Target, an archaeal NrdH-redoxin: MKVRIYTTPRCPKCKILKKFLARKGIQFEELNLEDSDVAAELIMRDVFDLTTPILEIGEKLYLEDDLFNNDELNVEKLERILK

Starting antibody Fv: VH: EVQLVESGGGLIQPGGSLRLSCVVSGFSFEVLLMSWIRQAPGKGLEWVSVINSKGQSKYADSVKGRFTISRDSSQNTLYLQMNSLRAEDTAVYYCARYLFSPSAWGQGTLVTVSS VL: DIQMTQSPSPLSASVGDRVTITCQASQDIYHFLNWYQQKPGKAPKLLIHDAHKLTAGVPSRFSGSGSGTDFTFTISSLQPEDIATYYCQQILIAPRTFGGGTKVEIK

Predicted starting complex, target first:
């Protein structure tokens, strides 16, 4: 199962998500949205908003609003997604 | 070369309805996000709406509930259904691709809402 | 929504002058900003995308710089055909809001 995280600089929520995945022992590839090719790929996958972090598991994208309740990581949802 | 041609504008009374069309040629319509942008006479540009390939959409608050964006991939056409029109909806309406580059805009179609 | 504040407006300059227009976003938009030129009666034309990248076919006298919240659009030597209104637009999130525009006029 391939795991990718899409990030931007100066992104506290990105740090929180990366720390959570690392603590769970989950390997992931980090892709920076400042790379125009990365951002264009997300838009071509029907993403309206480039709000980071965005988590990719397999072929599915989880947007920032899927991952966080306000400023807090939705741990229960993430644990279900990662099982 | 991508070309976008809007049509359907005209003069309408407040409370009326119009449907704008935007015919797209020179590129695959199915893979692109499409948007409507408007410009009131003598004023700046205002983002109106966007639709993706799955038919999901977003709207500016000023038009939400009154306007509906849609697409017909078989005819390479983008639509904007405008209901409950108001004087402040008077503008030239442009269709555009929702991409970083290259960006393509139509020539616009004028909607005038006047009592 | 992200507010885009554009200045100056209007701007008067002479042919050959260096023209600078600024755009400020109400939050970090990284490099996700476009610049457009609009001549009277015409649709806007994209000049610069991703804050810095010149669109194909656009003269090299046009340039863009900045990231985060503060962006600059520059015409290195104003030509008569550059008389237009210029708009910035953030392209990070919907609604992809525009700046208020800068009308560039010849003195």
């Amino acid at each position: 199962m391939k795991v990718r995280i899409y990030t931007t600089p100066r992104c506290p929520k990105c740090k929180i998500l990366k720390k959570f995945l690392a603590r769970k022992g989950i390997q992931f590839e980090e892709l920076n949205l400042e790379d125009s090719d990365v951002a264009a790929e997300l838009i071509m996958r029907d993403v309206f908003d480039l709000t980071t972090p965005i988590l990719e598991i397999g072929e599915k994208l989880y947007l920032e609003d899927d991952l966080f309740n306000n400023d807090e990581l939705n741990v229960e949802k993430l644990e279900r997604i990662l099982k | 070369e991508v070309q976008l041609v809007e049509s359907g504008g005209g003069l309408i009374q407040p409370g009326g309805s119009l449907r704008l069309s935007c015919v797209v040629s020179g590129f695959s319509f199915e893979v692109l996000l499409m948007s409507w942008i408007r410009q009131a006479p003598g004023k700046g540009l205002e983002w109106v709406s966007v639709i993706n390939s799955k038919g999901q959409s977003k709207y500016a608050d000023s038009v939400k509930g009154r306007f509906t964006i849609s697409r017909d991939s078989s005819q390479n056409t983008l639509y904007l259904q405008m209901n409950s029109l108001r004087a402040e909806d008077t503008a030239v309406y442009y269709c555009a691709r929702y991409l970083f580059s290259p960006s393509a805009w139509g020539q616009g179609t004028l909607v005038t809402v006047s009592s | 929504d992200i507010q885009m504040t554009q200045s100056p407006s209007p701007l008067s300059a002479s042919v050959g002058d260096r023209v600078t227009i600024t755009c400020q976003a109400s939050q970090d938009i990284y490099h996700f900003l476009n610049w457009y030129q609009q001549k009277p009666g015409k649709a806007p034309k994209l000049l610069i995308h991703d804050a810095h990248k010149l669109t194909a076919g656009v003269p090299s006298r046009f340039s863009g710089s900045g990231s985060g919240t503060d962006f600059t659009f520059t015409i290195s030597s104003l030509q008569p055909e550059d008389i237009a209104t210029y708009y910035c637009q953030q392209i990070l999130i919907a609604p992809r809001t525009f700046g208020g525009g800068t009308k560039v006029e010849i003195k």

The site on the target combines helical residues (S36, A39, A40, I43, M44, R45) with loops (T8 to R10, L33, E34, D46 to T51). At the start, VH surrounds F48 and hydrogen-bonds to D46, VL reaches T8 to R10 and E34, and both chains touch D49 and L50.

Binder residues carry VH or VL and are numbered sequentially along each chain; residues without a prefix are the target's. Each mutant is built on and compared with the template, the best design so far. All structures are modelled, and every verdict on binding is a prediction from those models, not a measurement.

## VL position 31

VL H31, in CDR-L1, rests against E34 and hydrogen-bonds to its backbone. Does VL H31→N help or hurt?

It is predicted to help, and the mutant becomes the template. Asparagine keeps both interactions, and its own backbone now bonds to E34 too. VL Y30 gains contact with E34 and VH L99 with I43, while VL F32 leaves A39. The compact amide probably lets the loop settle more closely against E34.

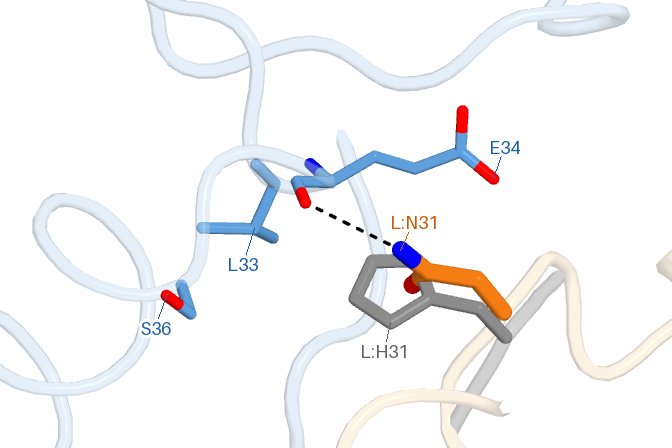
VL H31→N near L33, E34 and S36, with the old side chain in gray, the new one in orange and target residues in blue. In every panel, a dashed line is a polar contact in that particular model; the text counts only contacts that most of the models share.

## VL position 92

VL L92, in CDR-L3, packs against L50, and their backbones share a hydrogen bond. What impact does VL L92→R have on binding strength?

Predicted strength falls sharply. Arginine keeps those contacts and adds hydrogen bonds to T51 and the L50 backbone, but VH L99 loses M44. The new bonds probably cannot repay the cost of putting a charge where leucine met leucine.

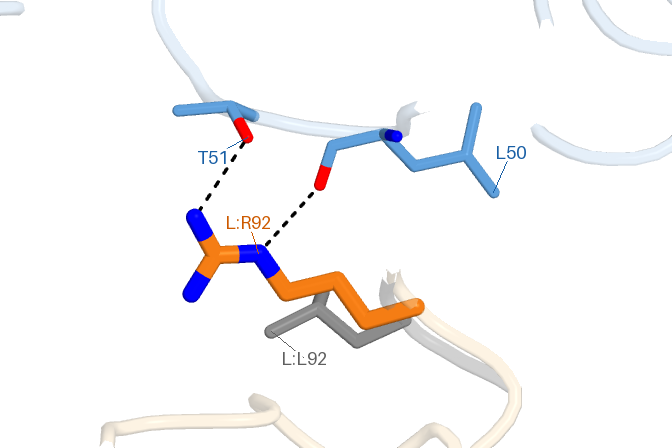
VL L92→R beside L50 and T51.

## VH positions 30 and 32

In CDR-H1, VH E30 grazes M44 and VH L32 packs against it. What would you expect VH E30→I + VH L32→W to do?

Probably weaken binding a great deal. Neither new residue holds steady contact with the target. Tryptophan may be too bulky for the leucine's place, though the two substitutions cannot be judged separately.

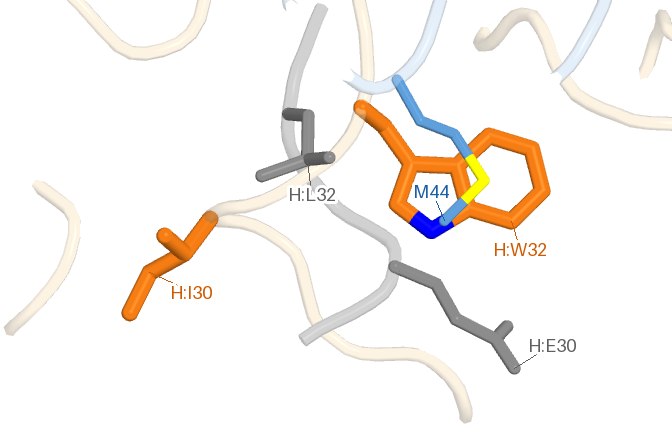
VH E30→I + VH L32→W near M44.

## VH positions 54 and 58

In CDR-H2, VH K54 forms a salt bridge with D46, while VH K58 forms one with D49 and lies against F48. Is VH K54→N + VH K58→Y a help or a hindrance?

A severe hindrance, by prediction. The model finds no reliable placement for this mutant, so its contacts cannot be read. Removing both positive charges opposite an acidic loop is a plausible cause, but remains a guess.

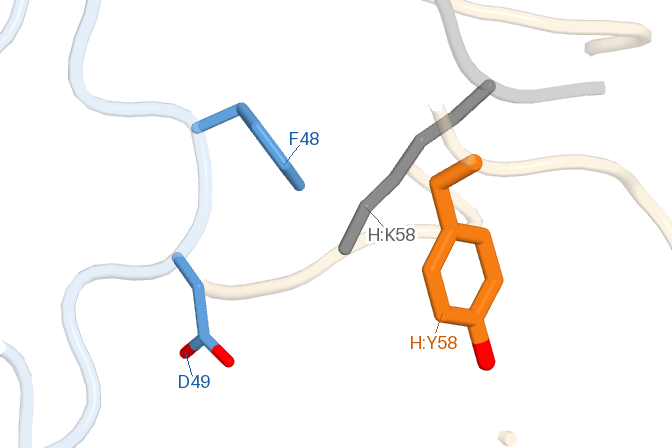
VH K58→Y with F48 and D49.

## VH position 54 and VL position 93

VH K54 pairs with D46, and VL I93 in CDR-L3 packs against D49. How does VH K54→N + VL I93→K affect binding strength?

It drops steeply in the model. The asparagine only brushes D46, and the new lysine touches D49 without forming a salt bridge. VH K58 loses its bridge to D49, VH Y98 its bond to the F48 backbone, and VH L99 its contact with M44. VL Y30 gains a bond to T52 and VL F32 touches A39. Charge placement seems to matter more than total charge, although either substitution could be responsible.

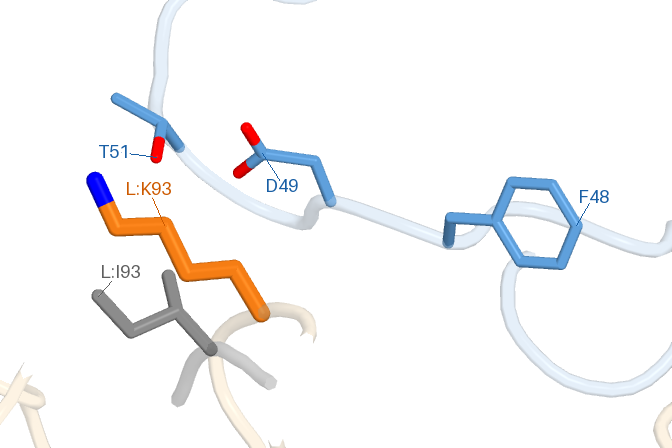
VL I93→K near F48, D49 and T51.

## VH position 99

VH L99, in CDR-H3, lies on I43 and M44. What, if anything, should VH L99→D do to binding?

Most likely weaken it. Aspartate makes no lasting contact, and VL N31 loses its backbone bond to E34. The bond to the F48 backbone passes from VH Y98 to VL R96. A short, charged side chain is probably a poor partner for this nonpolar helix face.

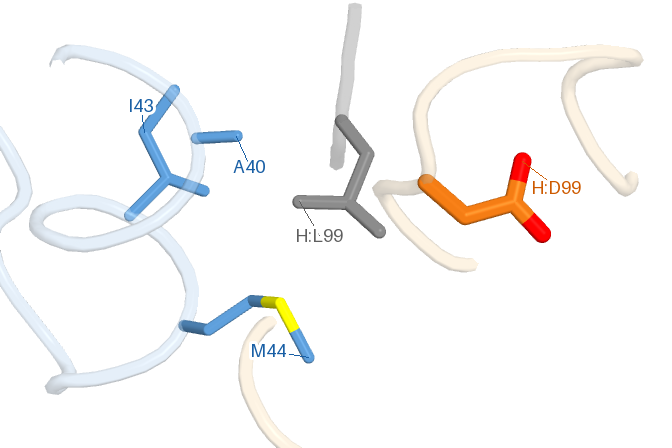
VH L99→D facing A40, I43 and M44.

## VH position 33

VH L33, in CDR-H1, touches I43, D46 and F48. Does VH L33→M help or hurt?

The model says it helps, so it joins VL N31 in the template. Methionine keeps those neighbors and also reaches V47. Its longer, unbranched side chain may fit better where the target's helix gives way to the loop.

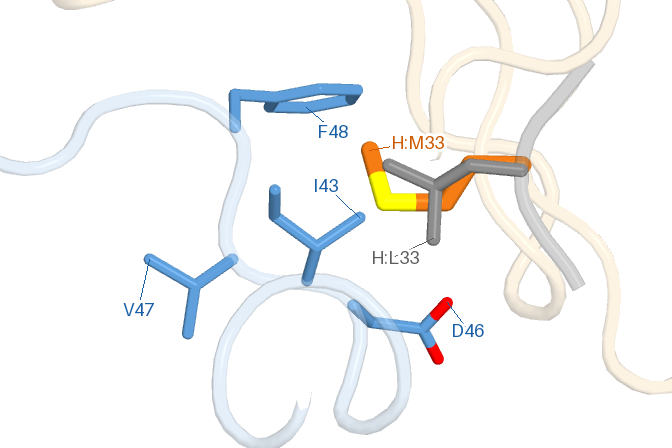
VH L33→M among I43, D46, V47 and F48.

## VL position 92 again

VL L92 still packs on L50 and bonds to its backbone. With VH M33 now present, what is the impact of VL L92→R?

Computed binding strength decreases. Arginine again adds bonds to L50 and T51. VH F100 picks up A40 and VL F32 picks up A39, but VH L99 loses A40 and I43, and VH Y98 loses its bond to F48. On both templates arginine costs VH L99 some helix contact, suggesting that it disturbs the fit beyond its own neighborhood.

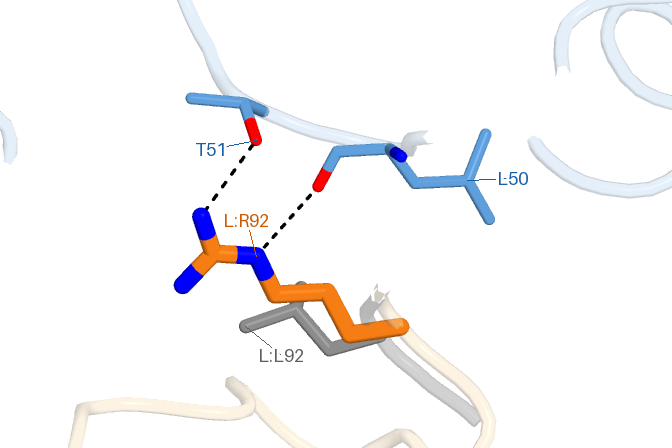
VL L92→R with L50 and T51.

## VH position 100

VH F100, in CDR-H3, rests on I43. What would you expect from VH F100→L?

Probably little change in binding, and the template stays. Leucine keeps I43 and adds A39, while VH L99 lets go of A40. Nonpolar bulk appears sufficient here, without an aromatic ring.

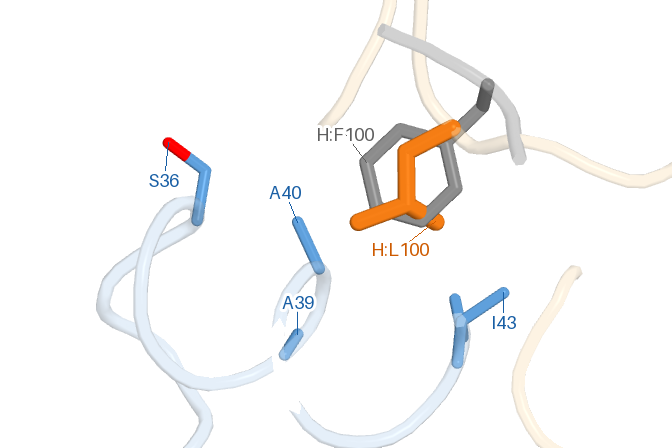
VH F100→L against S36, A39, A40 and I43.

## VH position 98 and VL position 50

VH Y98, in CDR-H3, packs against F48 and bonds to its backbone. VL D50, in CDR-L2, only skims S36. Does VH Y98→D + VL D50→N help or hurt?

The pair is predicted to help, and both enter the template. VH D98 has no steady target contact, whereas VL N50 packs against S36. VH F100 takes over A40 from VH L99, and VH M33 loses V47. A neutral amide may suit S36 better, or removing the tyrosine may let the binder reseat itself. Neither substitution is tested alone, so the credit belongs to the pair.

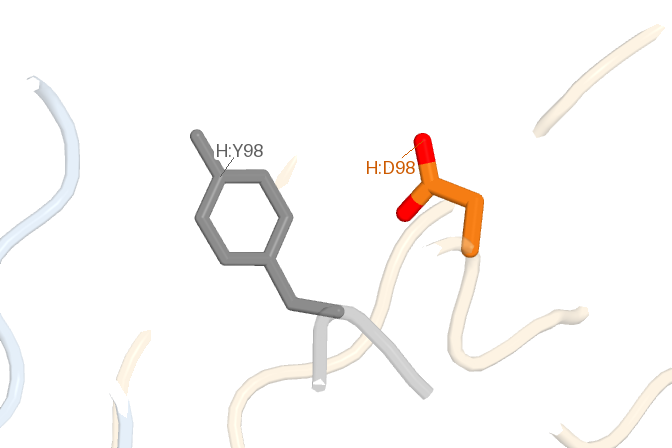
VH Y98→D, with the old binder laid onto the new pose and no target residue near enough to draw.

## VH positions 52 and 58

VH N52, in CDR-H2, bonds to the D46 backbone and packs on D46 and F48. VH K58 touches F48 and pairs with D49. How does binding strength respond to VH N52→S + VH K58→N?

It is predicted to fall heavily. Serine retains only packing on D46, and VH N58 scarcely reaches F48 and has no salt bridge. A new backbone bond from VH K54 to D46, and contacts from VH F100 and VL F32 to A39, do not compensate. Together, the shorter side chains probably loosen the hold on the D46 to D49 loop.

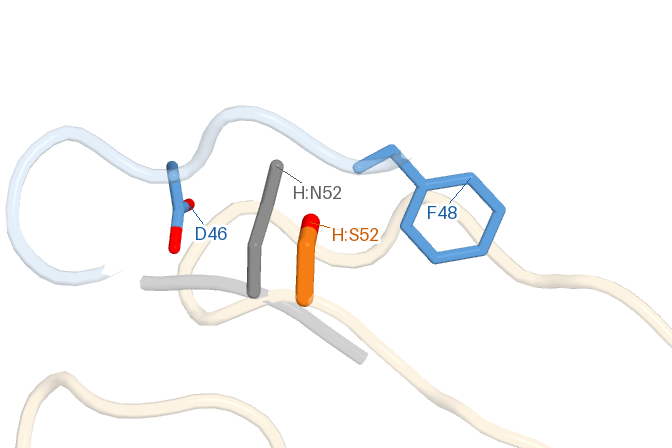
VH N52→S beside D46 and F48.

## VH position 100 and VL position 30

VH F100 now touches S36, A40 and I43, while VL Y30 in CDR-L1 covers T8, P9 and E34. What might VH F100→L + VL Y30→S do to binding?

Probably next to nothing, and neither is kept. Leucine trades S36 for M44, and serine gives up P9. VL F32 reaches T8, and VL S67 bonds to R10 and E34, perhaps making up for the missing tyrosine ring.

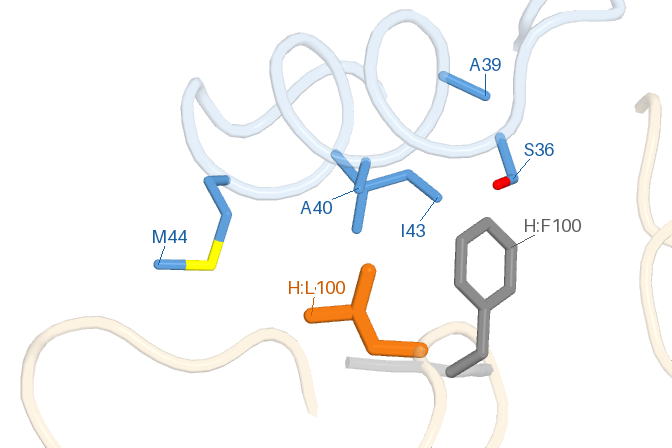
VH F100→L along S36, A39, A40, I43 and M44.

## A different side chain at VL 92

VL L92 meets L50 through both side chain and backbone. Does VL L92→V help or hurt?

It hurts in the prediction. Valine keeps the same packing partner and backbone bond, so the contacts do not explain the loss. Taken with arginine, it suggests that leucine's particular size and shape matter as well as its nonpolar character.

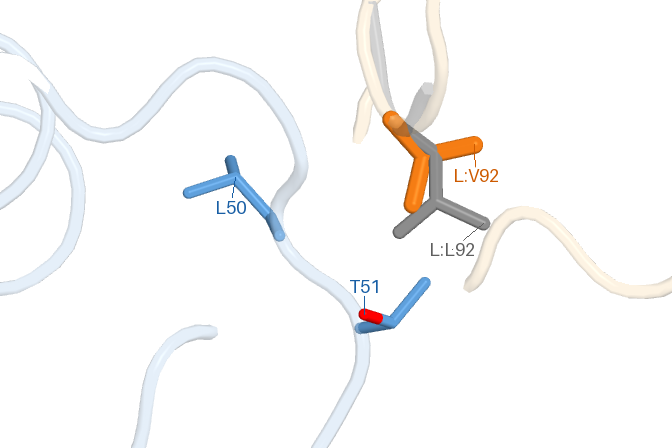
VL L92→V next to L50 and T51.

## VL position 96

VL R96, in CDR-L3, makes only glancing contact with F48. What is the impact of VL R96→L?

Modelled binding strength decreases greatly. Leucine has no steady target contact. VH L99 loses I43, VH F100 loses S36 and VL I93 loses D49, while VL K53 gains packing on S36. Such scattered losses suggest that the arginine supports the CDR3 loops where VH and VL meet, a role its slight target contact would not reveal.

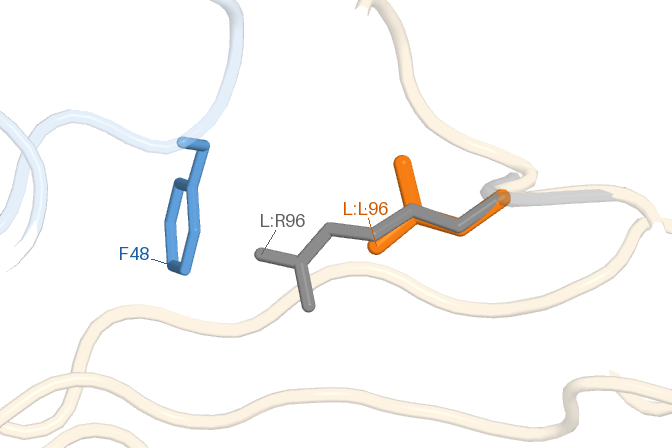
VL R96→L near F48.

## VH position 57

VH S57, in CDR-H2, lightly brushes F48. What would you expect VH S57→T to do?

Probably nothing much to binding, so the template is unchanged. Threonine touches F48 just as faintly, and its extra methyl group apparently finds nothing to fill.

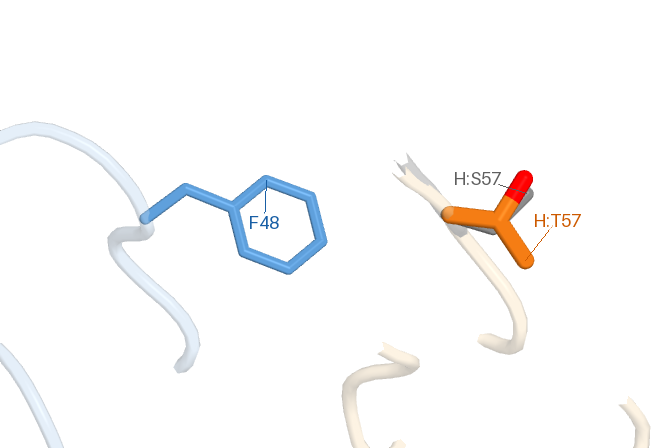
VH S57→T near F48.

## VL position 32

VL F32, in CDR-L1, packs against the target's L33 and L50. Is VL F32→I a help or a hindrance?

A predicted hindrance. Isoleucine keeps L33 but loses L50. VH F100 also leaves S36, though VL K53 packs there and VH L99 gains M44. The broad ring probably spans the two leucines in a way isoleucine cannot.

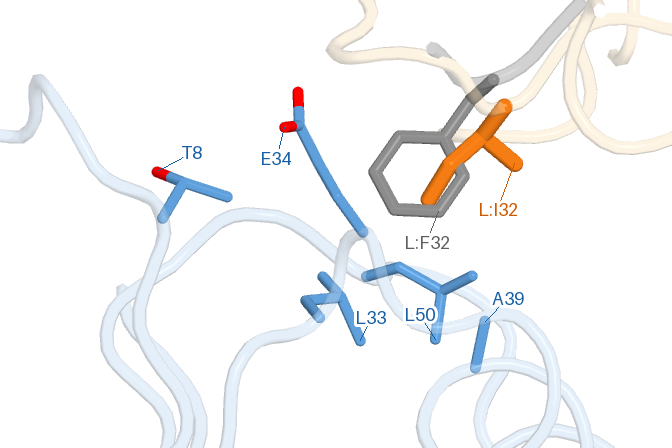
VL F32→I among T8, L33, E34, A39 and L50.

## VL position 30

VL Y30 lies over T8, P9 and E34. How does VL Y30→R affect binding strength?

Predicted strength decreases. Arginine bonds to T8 and to the P9 and R10 backbones, while VH F100 gains A39 and VL R96 bonds to the F48 backbone. However, the new side chain stops packing on P9 and brings positive charge close to R10. Since serine also loses P9 in a double mutant that holds level, repulsion is the likelier cause.

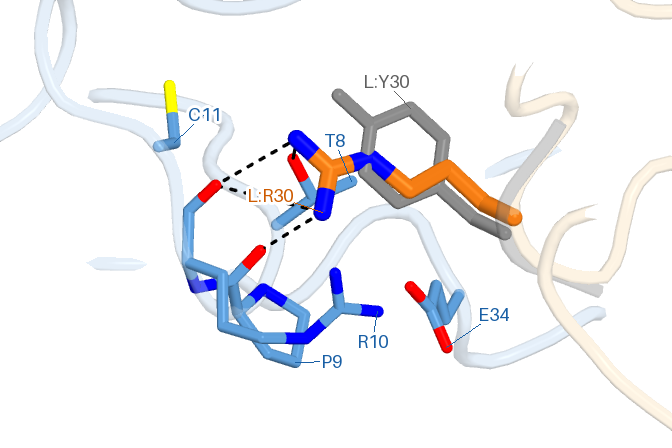
VL Y30→R near T8, P9, R10, C11 and E34.

## A charge at VH 57

VH S57 sits at the fringe of F48. What, if anything, should VH S57→E do?

Probably leave binding about the same, and serine stays. Glutamate also just grazes F48. Tolerance of both threonine and a charge suggests that this side chain points away from the interface.

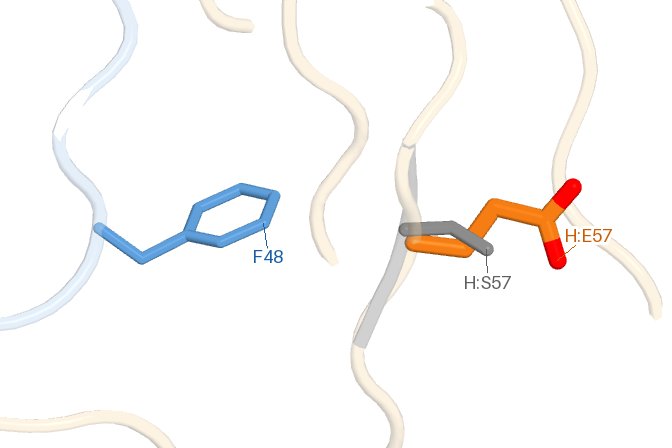
VH S57→E beside F48.

## What the target favors

The best design carries VH L33→M + VH Y98→D + VL H31→N + VL D50→N. Its predicted binding is far stronger than the starting design's, and its interface is modelled with confidence.

Final sequence: VH: EVQLVESGGGLIQPGGSLRLSCVVSGFSFEVLMMSWIRQAPGKGLEWVSVINSKGQSKYADSVKGRFTISRDSSQNTLYLQMNSLRAEDTAVYYCARDLFSPSAWGQGTLVTVSS VL: DIQMTQSPSPLSASVGDRVTITCQASQDIYNFLNWYQQKPGKAPKLLIHNAHKLTAGVPSRFSGSGSGTDFTFTISSLQPEDIATYYCQQILIAPRTFGGGTKVEIK

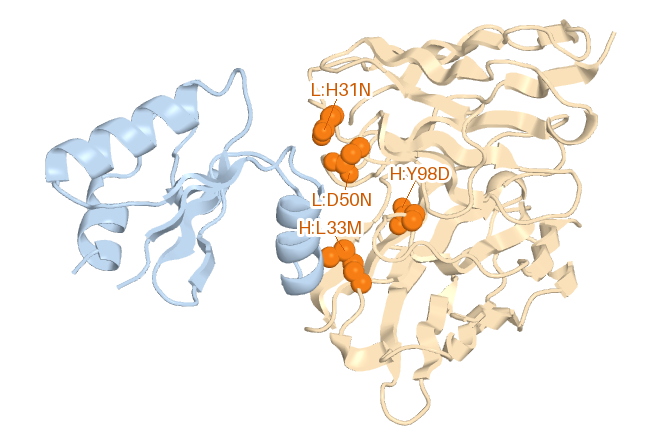
The whole final complex, with the target in pale blue, the binder in pale orange and side chains that differ from the start as orange spheres.

The predictions favor a firm hold on the D46 to L50 loop. VH M33, VH V50, VH N52, VH Q56 and VH K58 surround F48, VH N52 and VH S53 bond to D46, and VH K58 pairs with D49. Every mutant replacing VH N52, VH K54 or VH K58 fares much worse, though always with a second substitution. L50 is best served by leucine at VL 92 and phenylalanine at VL 32.

On the helix around I43, the models favor nonpolar side chains: methionine at VH 33, leucine at VH 99, and phenylalanine or leucine at VH 100. Near E34 and S36 they favor small neutral amides, at VL 31 and, alongside VH D98, at VL 50. VL R96 is worth keeping despite its slight contact, whereas VH 57 accepts both alternatives tried.

The predictions count against charges on nonpolar patches, positive charge beside R10, and smaller side chains against L50. Added hydrogen bonds do not rescue a side chain whose shape or charge suits its surroundings poorly.